# A nanobody against a Pirellulaceae BON domain protein

The target was a BON domain protein from Pirellulaceae, and the sequence used may be one domain of it. The binder was a nanobody (VHH) of 121 residues. All structures and binding outcomes here were computed, not measured in a laboratory.

Target sequence: MALGNRIPDKTLLKNVQSRLSKKCSSSPKVSGDVRSGEVTLNGTIKNEVERKQILRAVSSVEGISRVIDRIKVEVRPKTA

Starting design: QWQLVESGGGLVQAGGSLRLSCTASGRITNVYGAGWYRQTAGNEREWVAFIDKDGDTDYADSVKGRFTISRDNAKNTVYLQMNSLKPEDTAVYYCARVLKADDSNVLEKYWGQGTPVTVSS

Predicted complex (target, then binder):
């Protein structure tokens, strides 16, 4: 159930970007788009540990109802 | 459908302590994390504390050192221990759970009904 006051998408976007910058600075190629309280995450990461950090950081942001994870992991060449 | 039930709110004098509980009324799976938020009249809800599935915690600066989030997975319960309470901590406190939906790439946040906390001077 949605709670009383809705946070405008512009404010949510600012808060998501700030949280990513503060908590996920090692993942500079990830961005979030916000619409109607839902965040869609796009971009690339080096490994799945980064995904965990990003999802934790974004899911805690006030006003976010859903997080849609479209982040891709960079393909690394096999080590010979 | 399961629901989140908060308890432990009430009236307390400044300097006192309260422990809030948030229990899921049924079995829940795919828990990604849980958090506490609070709201005063006329203001946007503010984040207070978060605990992820691995037990790592984070806190808003205004409550660091005074509040502790914890959980008991066997009881499906998340707690907020609030110490050294101040009048500015007066708010309705809401818990939330973040779950991973069936498609695995979607996290959804579910809210409790809120429990009021009043800290008198």

Residues are numbered sequentially along each chain, not by an antibody scheme. Every edit was to the binder, and each variant was compared with the baseline, the best design up to that point.

## How the starting design sat

CDR3 ran alongside a target strand and the loop leading into it. Binder N105, L107 and K109 paired backbone to backbone with target D69, V67 and S65, respectively, and binder E108 formed a salt bridge with target R66.

A target helix lay against all three CDRs. Binder Y32 and L107 touched its L55, binder V98 and F50 met its S59 and S60, and the CDR2 aspartates D52, D54 and D56 paired with its K52 or R56. Binder D58 reached target K23, while framework residues Y37 and R45 rested against target E62.

## CDR3 and CDR1 along the strand and helix

V98->F + K109->I reduced predicted binding. In the baseline, binder V98 lay against target S59, and the K109 side chain hydrogen-bonded to the target backbone at S59 and V61. Isoleucine cannot make those bonds, but the variant could not be placed reliably on the target, and the loss could not be assigned to either edit.

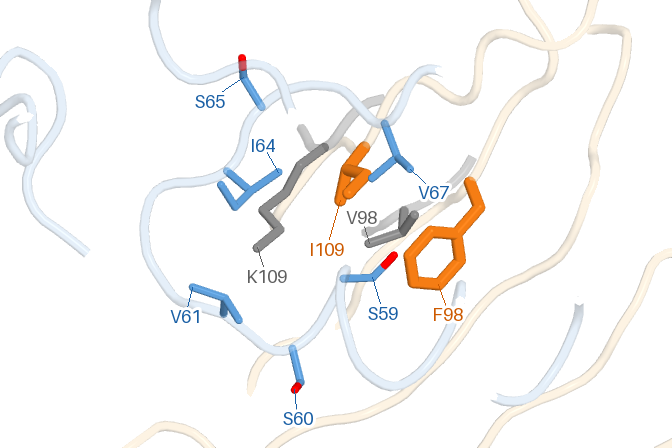
K109->I and V98->F near target S59, V61 and S65, with old side chains in gray, new ones in orange and target residues in blue. Dashes in these pictures mark polar contacts in a single prediction; the discussion ignores those that don't recur across predictions.

The predicted effect of Y32->W + N105->W + L107->K was strongly negative. Binder Y32 and L107 had both covered target L55, and N105 had sat against target D69. No dependable pose emerged. A charge beside the hydrophobic target L55 and V67 was a plausible cause, though either bulky tryptophan could have contributed.

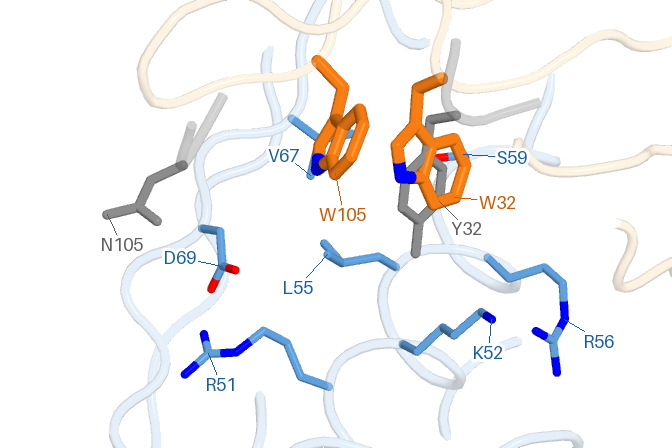
Y32->W and N105->W with target K52, L55 and D69.

V106->Y alone greatly reduced predicted binding. The valine had only grazed target R66, V67 and I68, and the variant's placement was uncertain, so the contacts did not explain the loss. Valine favors an extended backbone and may have helped hold CDR3 in shape for strand pairing.

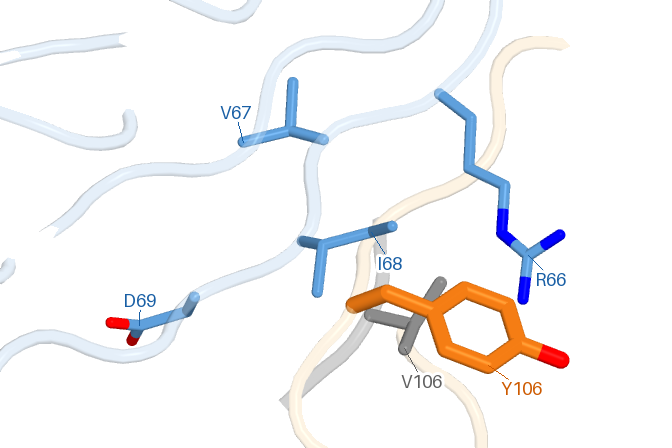
V106->Y beside target R66, V67, I68 and D69.

K109->N had a large negative predicted effect. The lysine had reached the backbone of target S59 and V61 while lying against target S65. Asparagine is shorter and offers little nonpolar surface, so it may have provided neither the reach nor the packing, although there was no reliable pose to confirm this.

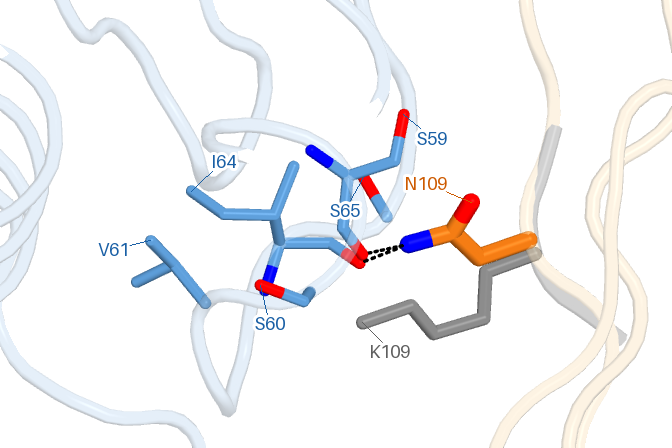
K109->N near target S59, V61 and S65.

With G33->A, predicted binding improved, and the variant became the baseline. Neither residue at this CDR1 position kept a steady contact with the target, and neighboring binder Y32 lost its hydrogen bond to the backbone of target K52. The contacts did not account for the gain. Alanine restricts backbone motion more than glycine does and may have steadied the loop.

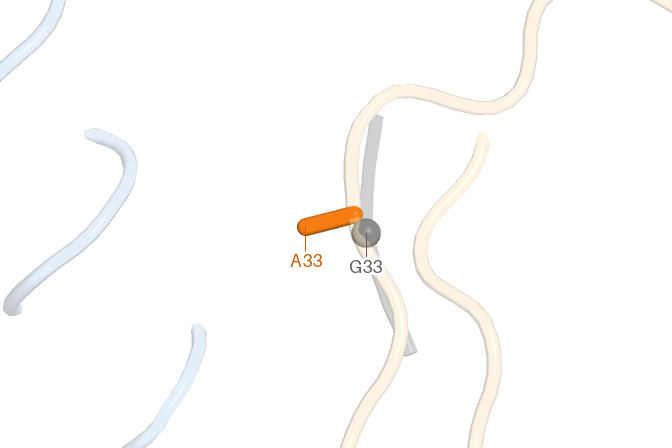
G33->A in the binder, with no target residue near enough to be drawn.

## The helix face and the adjoining loop

D52->W + K109->I improved predicted binding, and both edits were carried forward. Binder D52 had formed a salt bridge with target R56, whereas the tryptophan lay against target K52 and R56, whose long, positively charged side chains suit an aromatic face. Binder I109 gave up the lysine's side-chain hydrogen bonds, kept the backbone pairing with target S65, and packed against target S59 and S65.

The pose also shifted. Binder E44 gained a salt bridge and R45 a backbone hydrogen bond to target R19, and binder W47 met target R56. Binder Y37 lost its hydrogen bond to target S60, F50 its packing there, and D58 its salt bridge with target K23. K109->I had also appeared in an unfavorable variant, and its own contribution remained unresolved.

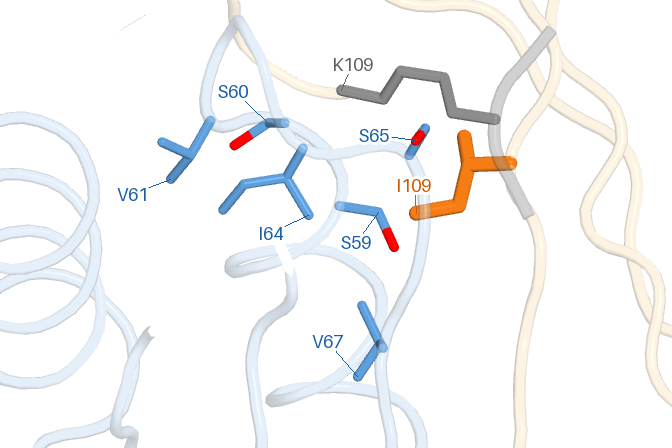
K109->I among target S59, V61, I64 and S65.

The reversion W52->D sharply reduced predicted binding. The aspartate formed a salt bridge with target K52 in place of the ring's packing across K52 and R56, and binder R45 lost its backbone bond to target R19. This single edit isolated the tryptophan's value, suggesting that covering these basic side chains mattered more here than matching their charge.

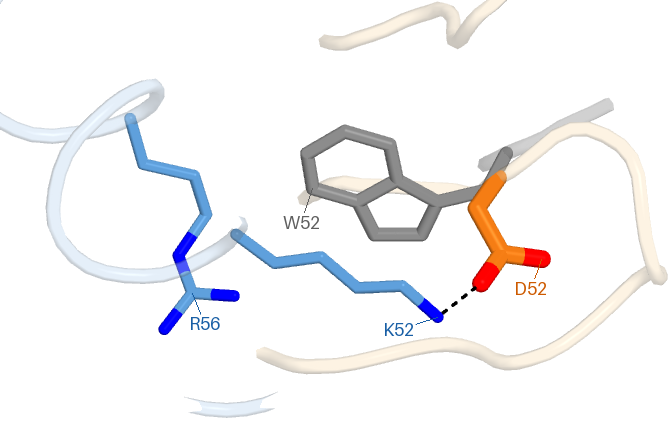
W52->D beside target K52 and R56.

For Y32->L + D56->Q, the predicted effect was negative. The leucine only brushed target L55, where the tyrosine had packed, and the glutamine replaced a salt bridge to target K52 with a hydrogen bond and packing. Binder Y37 gained a bond to the backbone of target R56, while I109 lost its packing against target S65. Thinner cover on the helix or the missing charge could each have been responsible.

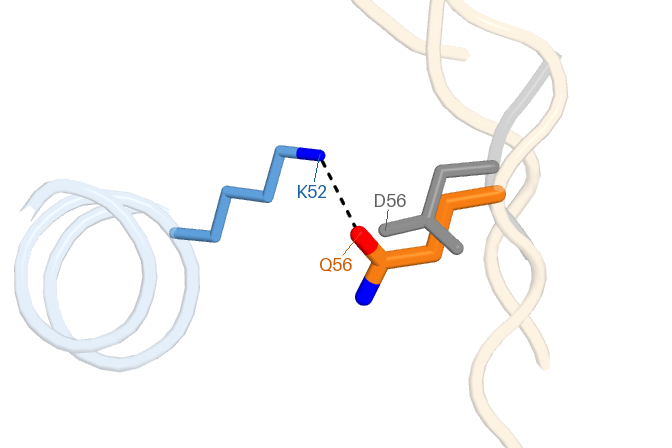
D56->Q next to target K52.

## CDR3 between the helix and the strand

V98->F + L107->I + E108->Q had a positive predicted effect, and all three edits entered the baseline. Binder V98 had no steady target contact by then, but phenylalanine reached target L55 and S59. I107 retained the leucine's contact with target L55 and its backbone bond to target V67. Q108 exchanged a salt bridge with target R66 for a hydrogen bond to the backbone of target S65.

Elsewhere, binder Y37 gained a bond to the backbone of target R56, and D54 lost its salt bridge with target K52. Fuller packing against the helix was a likely benefit, though this variant did not separate the edits. F98 and I109 had fared poorly together in the starting design, so their value apparently depended on the surrounding residues.

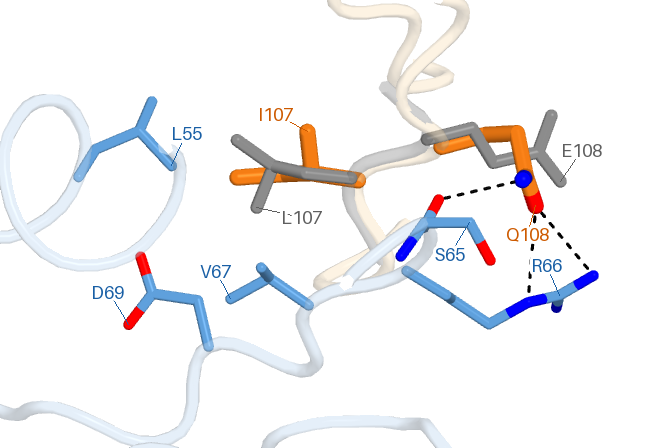
L107->I and E108->Q with target L55, S65, R66 and V67.

Predicted binding was reduced by N105->T + I107->F. Both positions kept their backbone pairing, but threonine lacked the asparagine's additional hydrogen bond and packing at target D69. The phenylalanine touched target D69 as well as L55. Its ring may have fitted less comfortably than isoleucine, but that could not be separated from the loss of the asparagine.

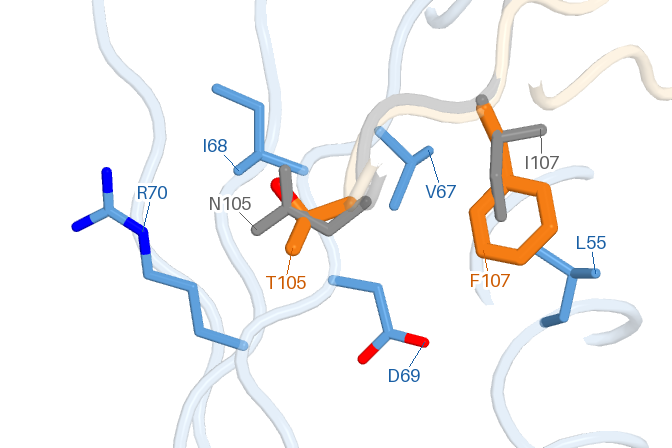
I107->F and N105->T near target L55, V67 and D69.

D58->Y + I107->M + Q108->S had a negative predicted effect. The tyrosine lay against target K52 and R56 but gave up the aspartate's salt bridge to R56. Methionine touched target L55 and V67, while serine lost the glutamine's bond to target S65. New salt bridges from binder E46 to target K23 and from binder D54 to target K52 apparently did not make up for the losses.

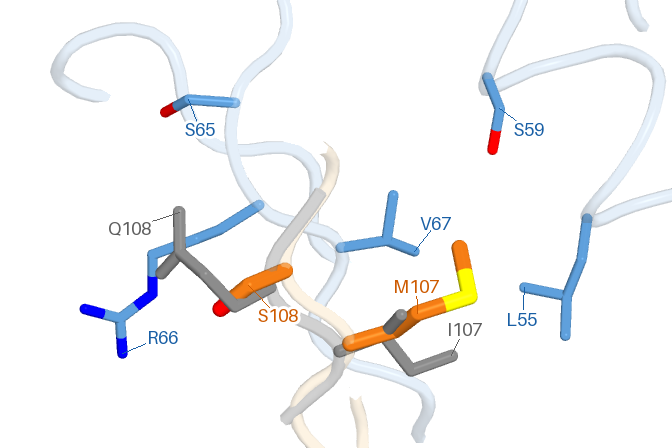
I107->M and Q108->S with target L55, S65, R66 and V67.

On its own, F98->T reduced predicted binding. Threonine made no lasting contact where the ring had covered target L55 and S59. Binder R45 also lost a salt bridge with target E62, although D54 regained its pairing with target K52. The result suggested that position 98 needed a large side chain to span the gap to the helix.

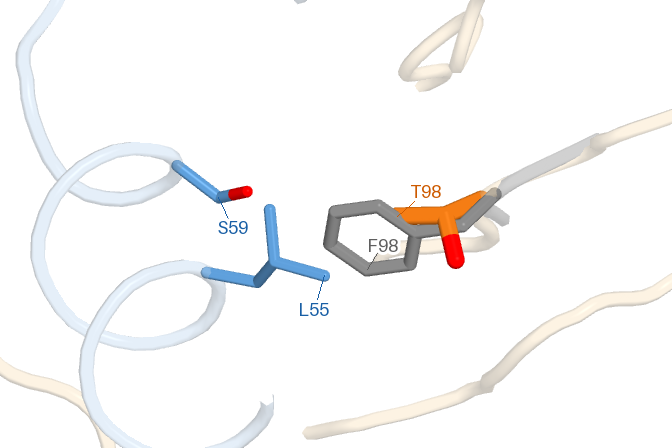
F98->T facing target L55 and S59.

The predicted effect of I107->D + Q108->H was strongly negative. The baseline residues had packed against target L55 and bonded to the backbone of target V67 and S65, and the variant yielded no trustworthy pose. As with the earlier lysine at binder position 107, burying a charge beside a leucine was probably costly, though neither charge was tested alone.

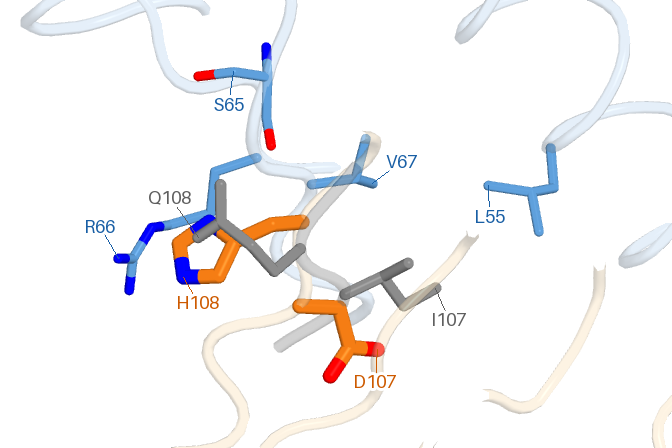
I107->D and Q108->H laid onto the baseline's pose, beside target L55, S65, R66 and V67.

F98->V + I107->V + Q108->S greatly reduced predicted binding. Binder V107 still packed against target L55 and V67, but V98 scarcely reached target S59, and S108 only skimmed target S65. Binder D58 lost its packing against target R56 and N105 its side-chain bond to target D69, while the D54 salt bridge to target K52 returned. Shrinking these side chains together probably left CDR3 loosely seated.

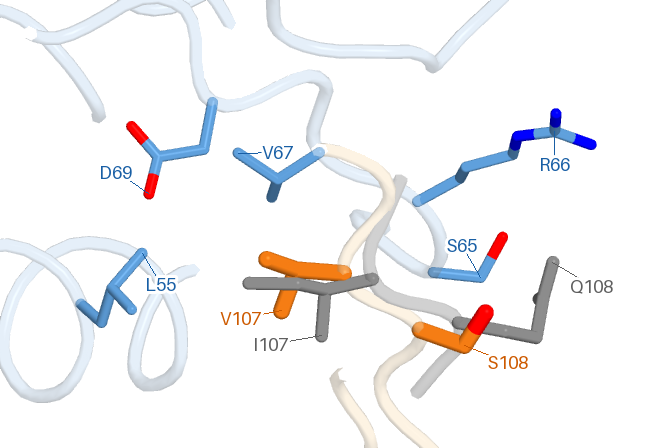
I107->V and Q108->S near target L55, S65 and V67.

I107->L had a negative predicted effect. The backbone bond to target V67 survived, but side-chain packing moved from target L55 to V67. Leucine had reached target L55 in earlier designs, so reach alone was an incomplete explanation. Isoleucine branches closer to the backbone, which may have better suited the strand conformation and the packing in this baseline.

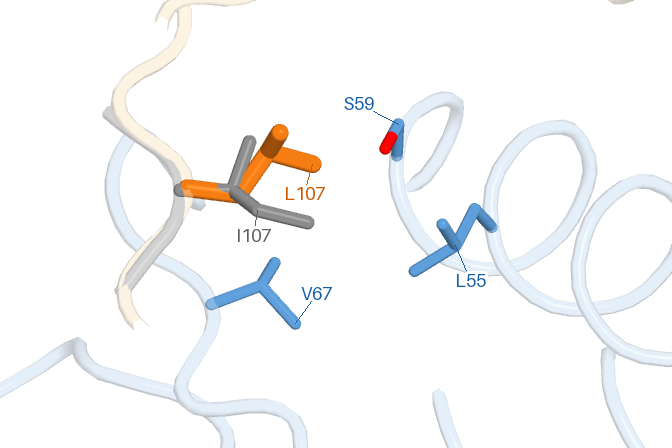
I107->L with target L55, S59 and V67.

## CDR2 and CDR3 across the site

With F50->L + W52->Y + F98->N, predicted binding was reduced. Binder L50 still touched target R56, but Y52 met only target K52, whereas the tryptophan had spanned K52, L55 and R56. N98 made only glancing contact with target S59. Binder Y37 and D58 lost their packing against target S59 and R56, respectively, and R45 lost its salt bridge with target E62. The pattern was consistent with a need for broad aromatic cover on the helix.

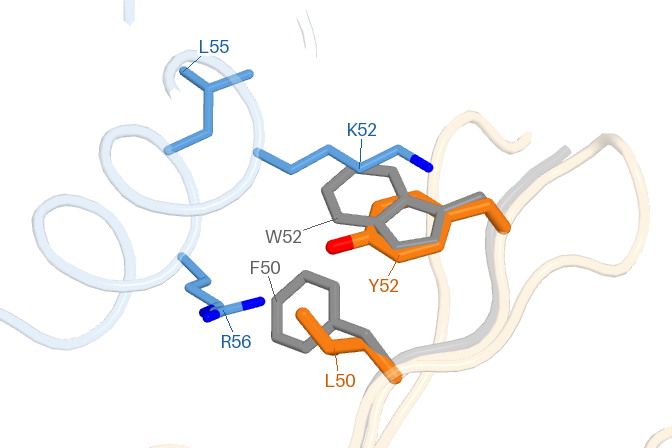
W52->Y and F50->L against target K52, L55 and R56.

W52->D + I107->L + Q108->E, which restored three starting residues, had a strongly negative predicted effect. The aspartate paired with target K52 in place of the tryptophan's broad packing, and leucine kept the isoleucine's contacts. Glutamate lay against target R66 without the glutamine's bond to target S65. Binder E44 lost its packing and R45 its backbone bond at target R19. Given the earlier single reversion, W52->D probably explained much of the loss.

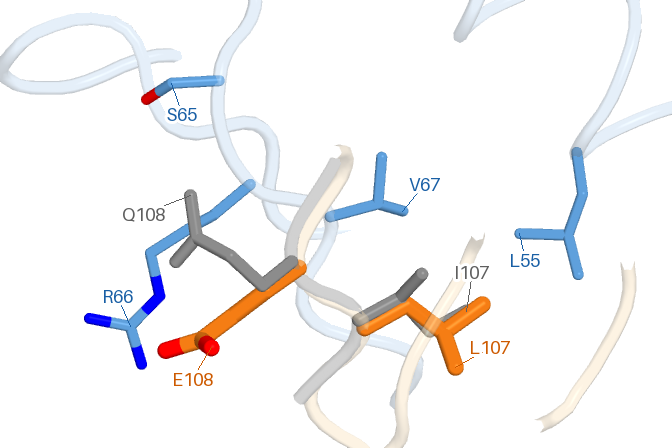
I107->L and Q108->E with target L55, S65, R66 and V67.

N105->F left predicted binding essentially unchanged and was not carried forward. The backbone pairing with target D69 persisted, while the asparagine's side-chain contacts there gave way to packing against target R70. The exchange seemed roughly even, suggesting that this end of the strand had room for a larger residue.

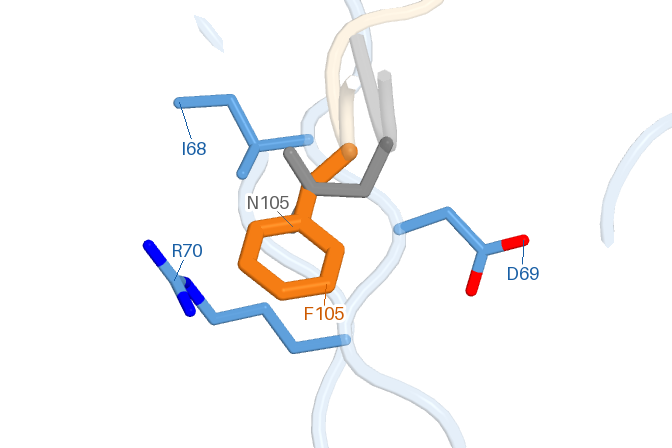
N105->F beside target I68, D69 and R70.

## The whole interface

The best design carried G33->A + D52->W + V98->F + L107->I + E108->Q + K109->I. Its predicted binding was greatly improved over the starting design, and its interface was modelled with confidence.

Final design: QWQLVESGGGLVQAGGSLRLSCTASGRITNVYAAGWYRQTAGNEREWVAFIWKDGDTDYADSVKGRFTISRDNAKNTVYLQMNSLKPEDTAVYYCARFLKADDSNVIQIYWGQGTPVTVSS

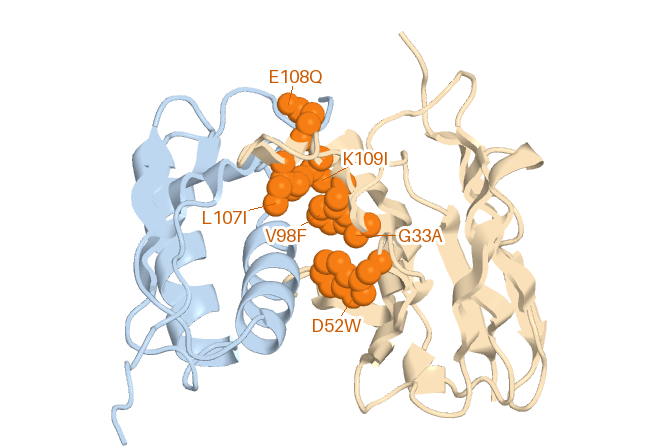
The final complex, with the target in pale blue, the binder in pale orange and side chains that differ from the start as orange spheres.

## What this target wants from a binder

The predictions favored aromatic cover on the target helix. Binder W52 spanned target K52, L55 and R56, and binder F98 covered target L55 and S59; single edits supported both. Around them, binder Y32 touched target L55, W47 and F50 met target R56, and the acidic D56 and D58 paired with target K52 and R56. The framework extended the site through binder E44 at target R19 and K22, and binder Q39 and R45 at target E62, though these positions were never edited. Alanine was preferred to glycine at binder position 33, despite making no steady contact.

Along the strand, the predictions favored CDR3 backbone pairing from positions 105, 107 and 109 to target D69, V67 and S65, with valine at binder position 106 and isoleucine at 107. Binder Q108 and I109 belonged to the best combination, but neither was tested alone. Position 105 accepted asparagine or phenylalanine.

The predictions disfavored returning binder position 52 to aspartate, shrinking F98, or placing tyrosine at 106 or asparagine at 109. Variants with a charge at 107 or serine at 108 also fared poorly, always alongside other edits. Although this face of the target is rich in basic residues, the modelled interface preferred aromatic and branched hydrophobic side chains at its center, with salt bridges around the rim.